# A helical minibinder against a TetR family transcriptional regulator

An arginine flanked by leucines marked this site on the target, a TetR family transcriptional regulator. It placed a positive charge on a largely hydrophobic helix face, bordered by loops rich in proline and aspartate.

Target sequence: MSPRQRLTPDARRAQLLSVGARLFAAHPYDDVPMEQVAAEAGVSRALLYRHFPSKHALFAAVYRQAADRLLAQTRLDPADSLAEQLVQGMDVHLDYFVANRNAVLAANRVLAGDPVIQTIMTDELDALRARLLAVLPLADEGARAAVSGVLKSWLVFVRVLCVDWLTQETCTREQVRDVCVGAVLGALRPLLDQDPAPGHGSARDRPHGAPDPAPPLPPDRVRQANI

Starting binder, 91 residues: SELDKLAAQLKAALRKLYAAQGDSEEDKKKRKKYEKKIYKIAMKIIKEYDRQTGGDSGSSNVDLDNLTAKELASAQNQADFRLYNYFQANN

Backbone model:
Amino acid sequence: MSPRQRLTPDARRAQLLSVGARLFAAHPYDDVPMEQVAAEAGVSRALLYRHFPSKHALFAAVYRQAADRLLAQTRLDPADSLAEQLVQGMDVHLDYFVANRNAVLAANRVLAGDPVIQTIMTDELDALRARLLAVLPLADEGARAAVSGVLKSWLVFVRVLCVDWLTQETCTREQVRDVCVGAVLGALRPLLDQDPAPGHGSARDRPHGAPDPAPPLPPDRVRQANI
Amino acid sequence: SELDKLAAQLKAALRKLYAAQGDSEEDKKKRKKYEKKIYKIAMKIIKEYDRQTGGDSGSSNVDLDNLTAKELASAQNQADFRLYNYFQANN
Repeated sequence: MSPRQRLTPDARRAQLLSVGARLFAAHPYDDVPMEQVAAEAGVSRALLYRHFPSKHALFAAVYRQAADRLLAQTRLDPADSLAEQLVQGMDVHLDYFVANRNAVLAANRVLAGDPVIQTIMTDELDALRARLLAVLPLADEGARAAVSGVLKSWLVFVRVLCVDWLTQETCTREQVRDVCVGAVLGALRPLLDQDPAPGHGSARDRPHGAPDPAPPLPPDRVRQANI
Repeated sequence: SELDKLAAQLKAALRKLYAAQGDSEEDKKKRKKYEKKIYKIAMKIIKEYDRQTGGDSGSSNVDLDNLTAKELASAQNQADFRLYNYFQANN
């Protein structure tokens, strides 16, 4: 008997996850049989299924571990500008997508309807959104709520675009990064570029619910993103 | 260039502000000091970028001794957008 067959339940589960992570990284999802996982771990199929009742349950556990690791690698330095943080974050995520193509395509294409996978993705995007909100200079709760909604939609946009880029490569990596960064900065500008002149009556003169300026506005427009 | 120097100064001042987030009177005093410094650097970035690109920077008449969170946030955001455009043009 090898020492590995005498593992605690937690150590056994970690062993099975490690074998699964390697196989799901090396092969498309459909090409990884549970029998091969058991064989490479040196365990019976019954023991494997006791820990992971299905292939998608094993993959979900592998994917959650990888998603947690990627989130931990995504550092946001509050001393960096928003643009610097976005560029760095995009580069980290694009590196991950390239290095883990099989797992990313499994999660986003083959298992797109799996509720556990969707929960893991939602949790990751929510954590990223919370980190971005924590480093933005936001003056009030209204600005925070509006920015939070934009970031939620933008993170979905990023995921869809990057997954498509993995398979179609109609743009360069740098173009994908620049599109994603430019899109969110453009969307956030009306929300973050509010009262450009301190102490004058721009905010006081703006009607409740008035449209944000983008092109030149009628003469009664108060908020100026000039200067 | 001057914008590269100002960007580095802004980052250093933000790092100092971030380091002073406690509840002590010393930390409150440091935060007020660096908030003023960050505002001044942000305004220099806006003016220098607009000078280089032919833009028109409005005047600012901010009371630095009573700098509001809204005034600071606006200056930081406007400087960040200009730095993004600057770095984008040099890539």

The binder's third helix lay against the target helix carrying L185, R189 and L192, while its first helix met the target loop around A79. All structures and binding effects here were computed, and would need experiments to confirm them. Each mutant was built from and compared with the incumbent, the best design up to that point.

## The third helix and the flanking loops

The first change was Q78→R in the binder's third helix, where glutamine only grazed target D193 and P196. The mutant ranked far better and became the incumbent. Arginine rested against both residues and formed a salt bridge with target D195, while a shift in pose brought binder F81 against target L188 and D193. A long, positive side chain probably suited this acidic loop.

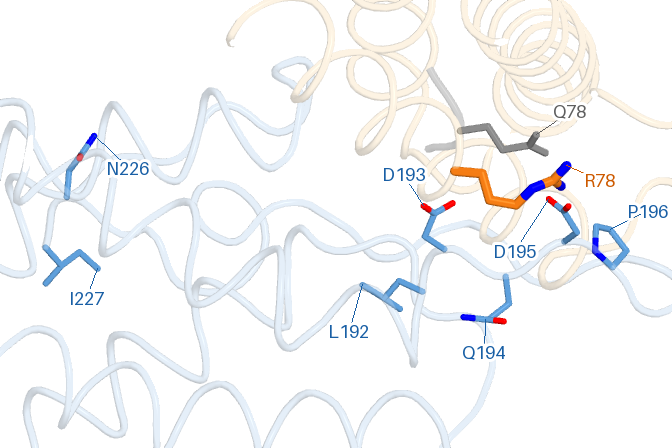
Binder Q78→R beside target D193, D195 and P196, with the old side chain gray, the new one orange and target residues blue. In every panel, a dashed line is a polar contact in that particular model; the text goes by what most predictions agree on, which may be fewer bonds.

In the first helix, L14→D replaced a leucine that leaned on target A79. It ranked far worse. Aspartate still reached A79, though the pose moved; its charge may have been unwelcome near target D77 and D80.

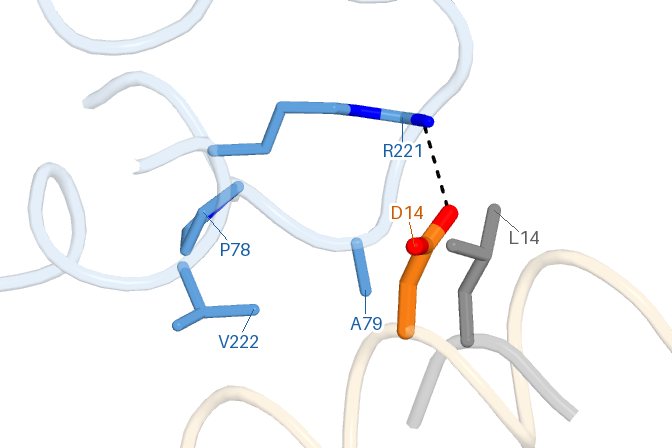
Binder L14→D with target P78 and A79.

F81→M altered the third-helix ring that lay among target L185, L188, R189, L192 and D193. This mutant ranked far worse. In a shifted pose, methionine retained only L185 and R189, suggesting that a slim, flexible chain covered the leucine patch less well than a broad ring.

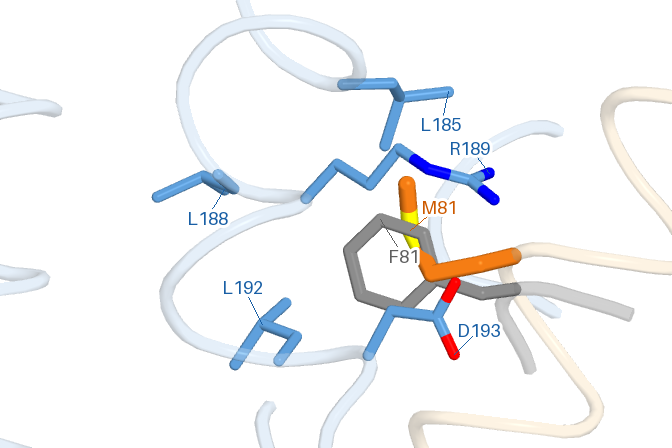
Binder F81→M with target L185, L188, R189 and L192.

T68→Y changed a binder loop residue that had no consistent target partner. The result ranked far worse. The complex could not be modelled reliably, so no contacts were available to explain why.

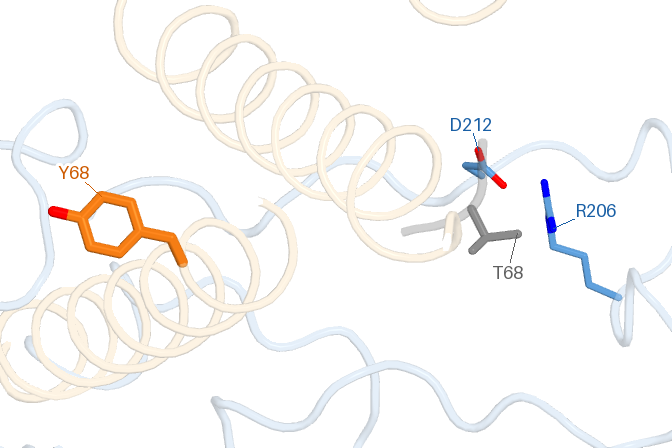
Binder T68→Y, laid onto the incumbent's pose, with target R206 and D212.

N77→F replaced a third-helix asparagine that hydrogen-bonded to the backbone of target P137 and touched L192. It ranked far worse. The ring left P137 for target L82, L188, R189, L192 and D193, and binder F81 lost L188 and L192 as the pose moved. The two phenylalanines apparently competed for one surface, and new hydrogen bonds elsewhere did not seem to compensate.

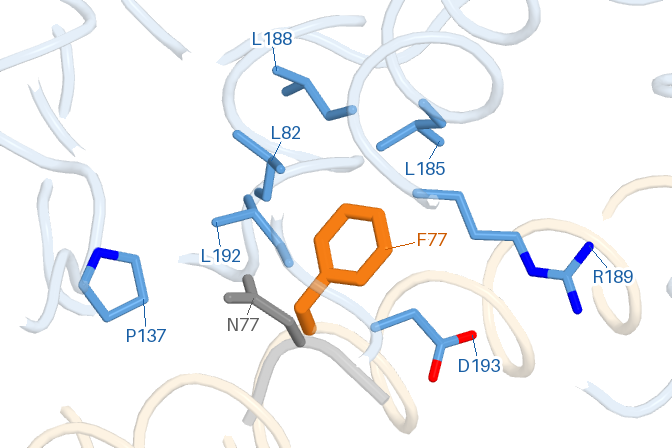
Binder N77→F with target L82, P137, L188 and L192.

## Around the leucine patch

Farther along the third helix, N85→D changed a residue in glancing contact with target R189. The mutant ranked better and took over as incumbent, keeping R78. Aspartate formed a salt bridge with R189, the likely benefit of adding charge at nearly the same size. Binder S74 also engaged target Q194 and P196, while binder R78 released P196.

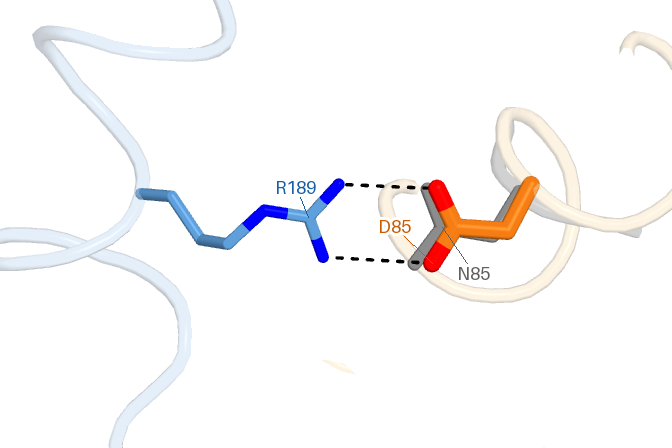
Binder N85→D with target R189.

F81→M was then made on this incumbent, where the ring still spanned target L185, L188, R189, L192 and D193. It ranked worse. Methionine kept all but L188 this time, and binder S74 lost target P196. The fuller coverage may explain why the penalty was milder than before.

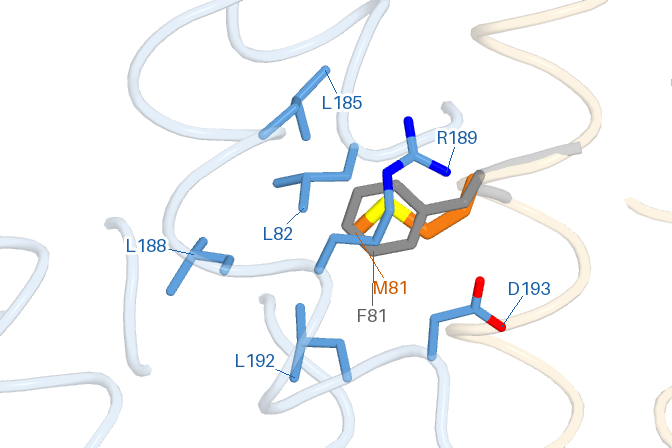
Binder F81→M with target L82, L185, L188, R189 and L192.

D80→E lengthened a third-helix side chain that sat against target S81. The ranking stayed about the same, and the incumbent was kept. In an altered pose, glutamate held S81 and added a hydrogen bond to the backbone of target L82, perhaps offset by the cost of ordering a longer chain.

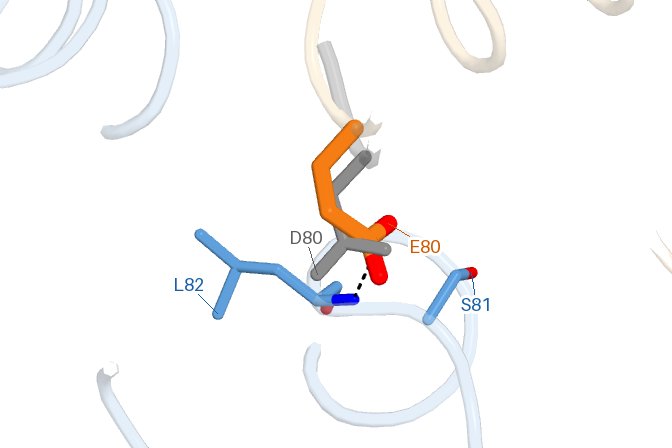
Binder D80→E with target S81 and L82.

A69→T and F81→I came together in the third helix, where alanine touched target P213 and phenylalanine covered the leucine patch. The pair ranked worse. With the pose shifted, threonine gained target A139 and a hydrogen bond to R206, but isoleucine reached only target R189 and L192. Loss of the ring was a plausible cause, given the methionine mutants, although neither change was tested alone.

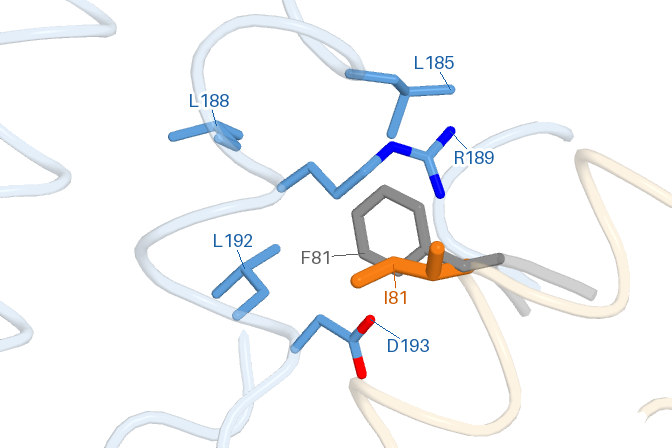
Binder F81→I with target L185, L188, R189 and L192.

## Along the third helix

K70→E reversed the charge of a binder lysine that contacted target A139 and formed a salt bridge with D140. It ranked about level with the incumbent and was not retained. The pose adjusted and glutamate kept only A139, so the bridge probably contributed little, as is common for ion pairs exposed to water.

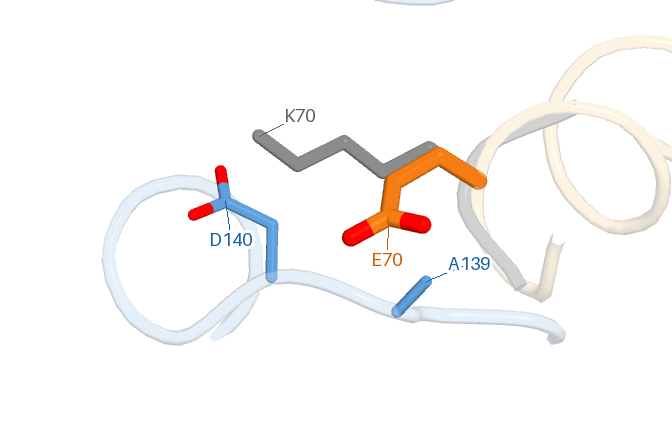
Binder K70→E with target A139 and D140.

The next mutant combined A69→D and D80→F, at binder positions touching target P213 and S81 respectively. Its rank was essentially unchanged, and neither change was carried forward. In a shifted pose, aspartate merely brushed target A139, while phenylalanine spread over target S81, L82, A83 and L185. The changes may have been individually neutral, or may have cancelled.

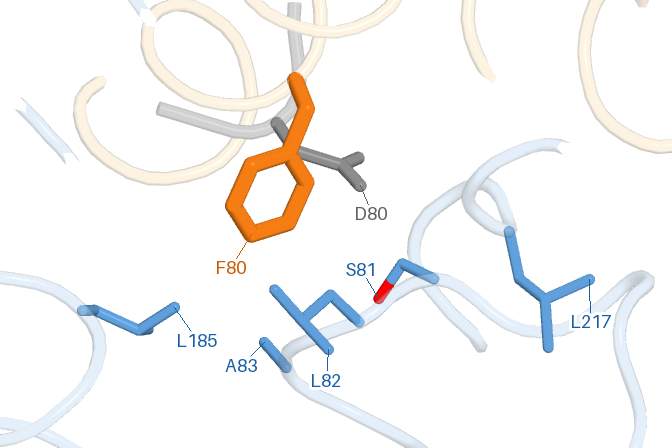
Binder D80→F with target S81, L82, A83 and L185.

S74→V replaced a binder serine that hydrogen-bonded to the backbone of target Q194 and lay against P196. It ranked about the same, leaving the incumbent in place. Valine only skimmed Q194, but the pose moved and binder R78 regained target P196, which may have made up the difference.

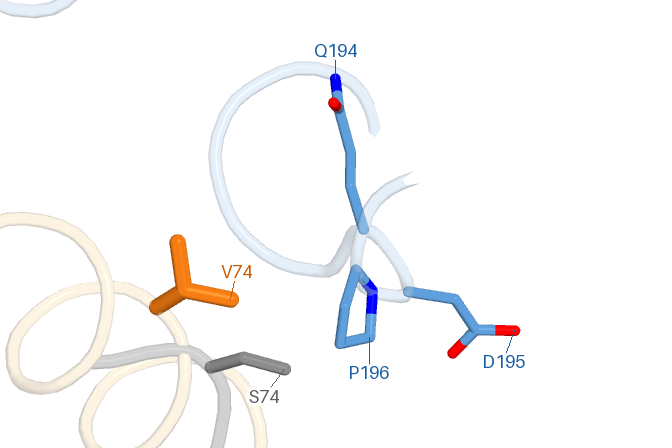
Binder S74→V with target Q194, D195 and P196.

## Across the first and third helices

Y18→F removed the hydroxyl from a first-helix ring that met target P78, P215 and P216. The mutant ranked roughly even and was set aside. Phenylalanine kept P78 and exchanged the others for target P218 and R221, suggesting that the hydroxyl was dispensable.

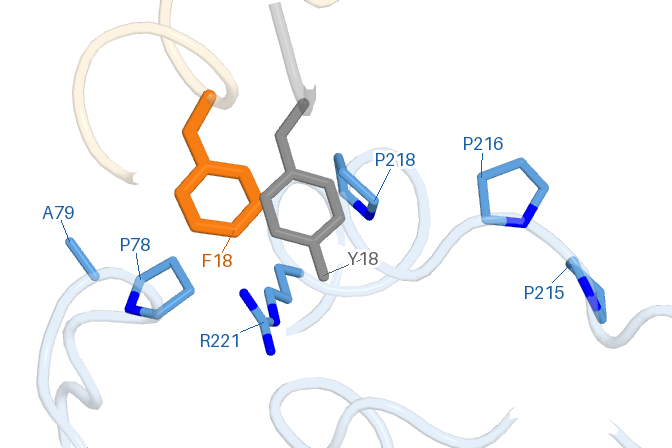
Binder Y18→F with target P78, P215, P216, P218 and R221.

R78→M and F81→M jointly replaced the binder arginine lying along target D193, Q194 and D195 and the ring on the leucine patch. This combination ranked far worse. In the shifted pose, binder M78 kept only target D193, and binder M81 only target R189 and L192. F81→M alone had cost less on the same incumbent, so losing the arginine and its salt bridge to D195 probably added to the penalty.

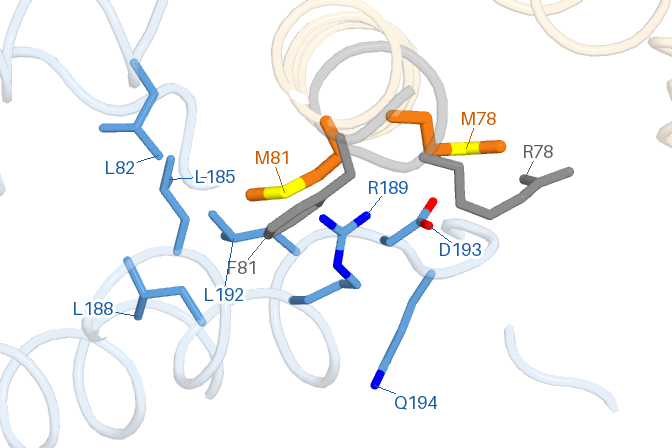
Binder R78→M and F81→M with target L185, L188, R189, L192, D193 and Q194.

Q21→E changed a binder loop residue in faint contact with target P215 and L217. The rank hardly moved, and the incumbent stood. Glutamate found no lasting partner, consistent with a peripheral position.

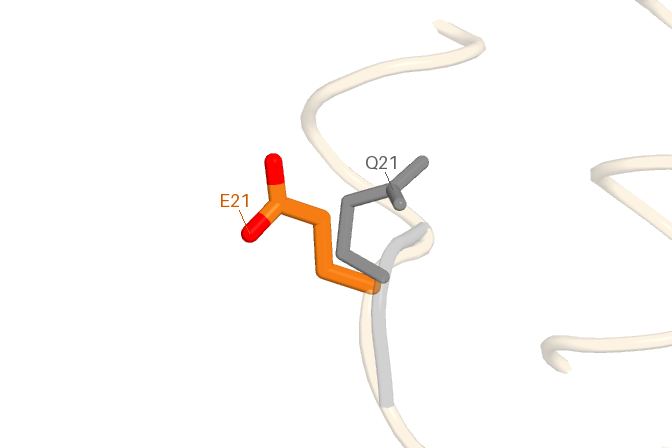
Binder Q21→E, with the old binder laid onto the new pose and no target residue near enough to draw.

L14→K and F87→K were made together; the binder's leucine touched target A79, while its phenylalanine had no regular target contact. The mutant ranked better, and both changes entered the incumbent. K14 kept A79 and hydrogen-bonded to the backbones of target P78 and D80, whereas K87 still had no steady partner. The pose also shifted, bringing binder E71 against target P196. Lysine can donate hydrogen bonds to backbone carbonyls and plausibly suited this acidic loop where aspartate had not, but its effect could not be separated from that of F87→K.

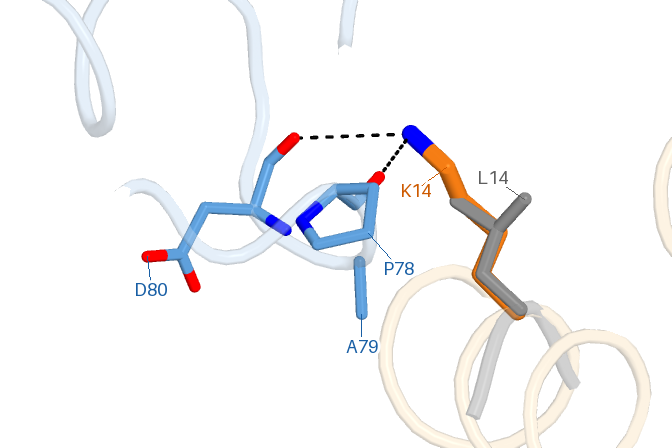
Binder L14→K with target P78, A79 and D80.

N77→R replaced the binder asparagine that bonded to the backbone of target P137 and rested on L192. It ranked about equal and was not adopted. Arginine kept those contacts and added a hydrogen bond to the L192 backbone. As the pose moved, however, binder E71 and S74 lost their hold on the target loop around P196, possibly cancelling the gain.

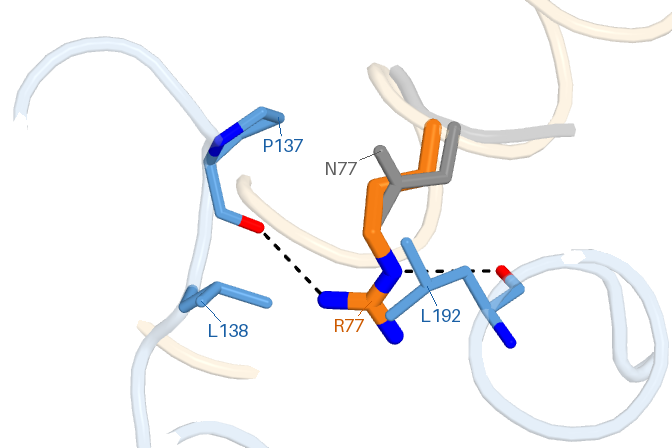
Binder N77→R with target P137, L138 and L192.

## The whole interface

The best design overall carried L14→K, Q78→R, N85→D and F87→K. It ranked far better than the start, and its interface was predicted with confidence.

Final binder: SELDKLAAQLKAAKRKLYAAQGDSEEDKKKRKKYEKKIYKIAMKIIKEYDRQTGGDSGSSNVDLDNLTAKELASAQNRADFRLYDYKQANN

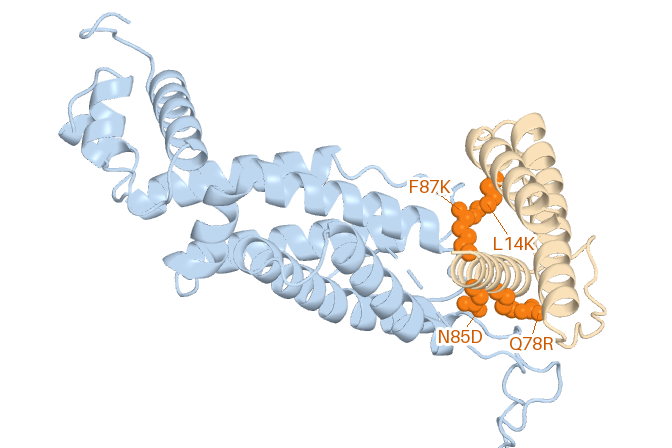
The final complex, with the target pale blue, the binder pale orange and the side chains changed by L14→K, Q78→R, N85→D and F87→K as orange spheres.

The predictions favored a binder with phenylalanine at position 81, covering target L185, L188 and L192, and complementary charges on either side: arginine at 78 for target D195, and aspartate at 85 for target R189. At binder position 77 they favored a polar side chain, asparagine or arginine, able to bond to the backbone of target P137. Lysine at 14, facing the target loop around A79, was favored in combination with lysine at 87. Binder positions 18, 21, 70, 74 and 80 tolerated the changes tried.

The predictions argued against methionine at binder position 81, and probably isoleucine there or methionine at 78. They also disfavored a competing phenylalanine at 77, aspartate at 14 and, for unexplained reasons, tyrosine at 68. Added contacts did not reliably improve the rank, least of all when they displaced the ring at 81 from the target's leucines.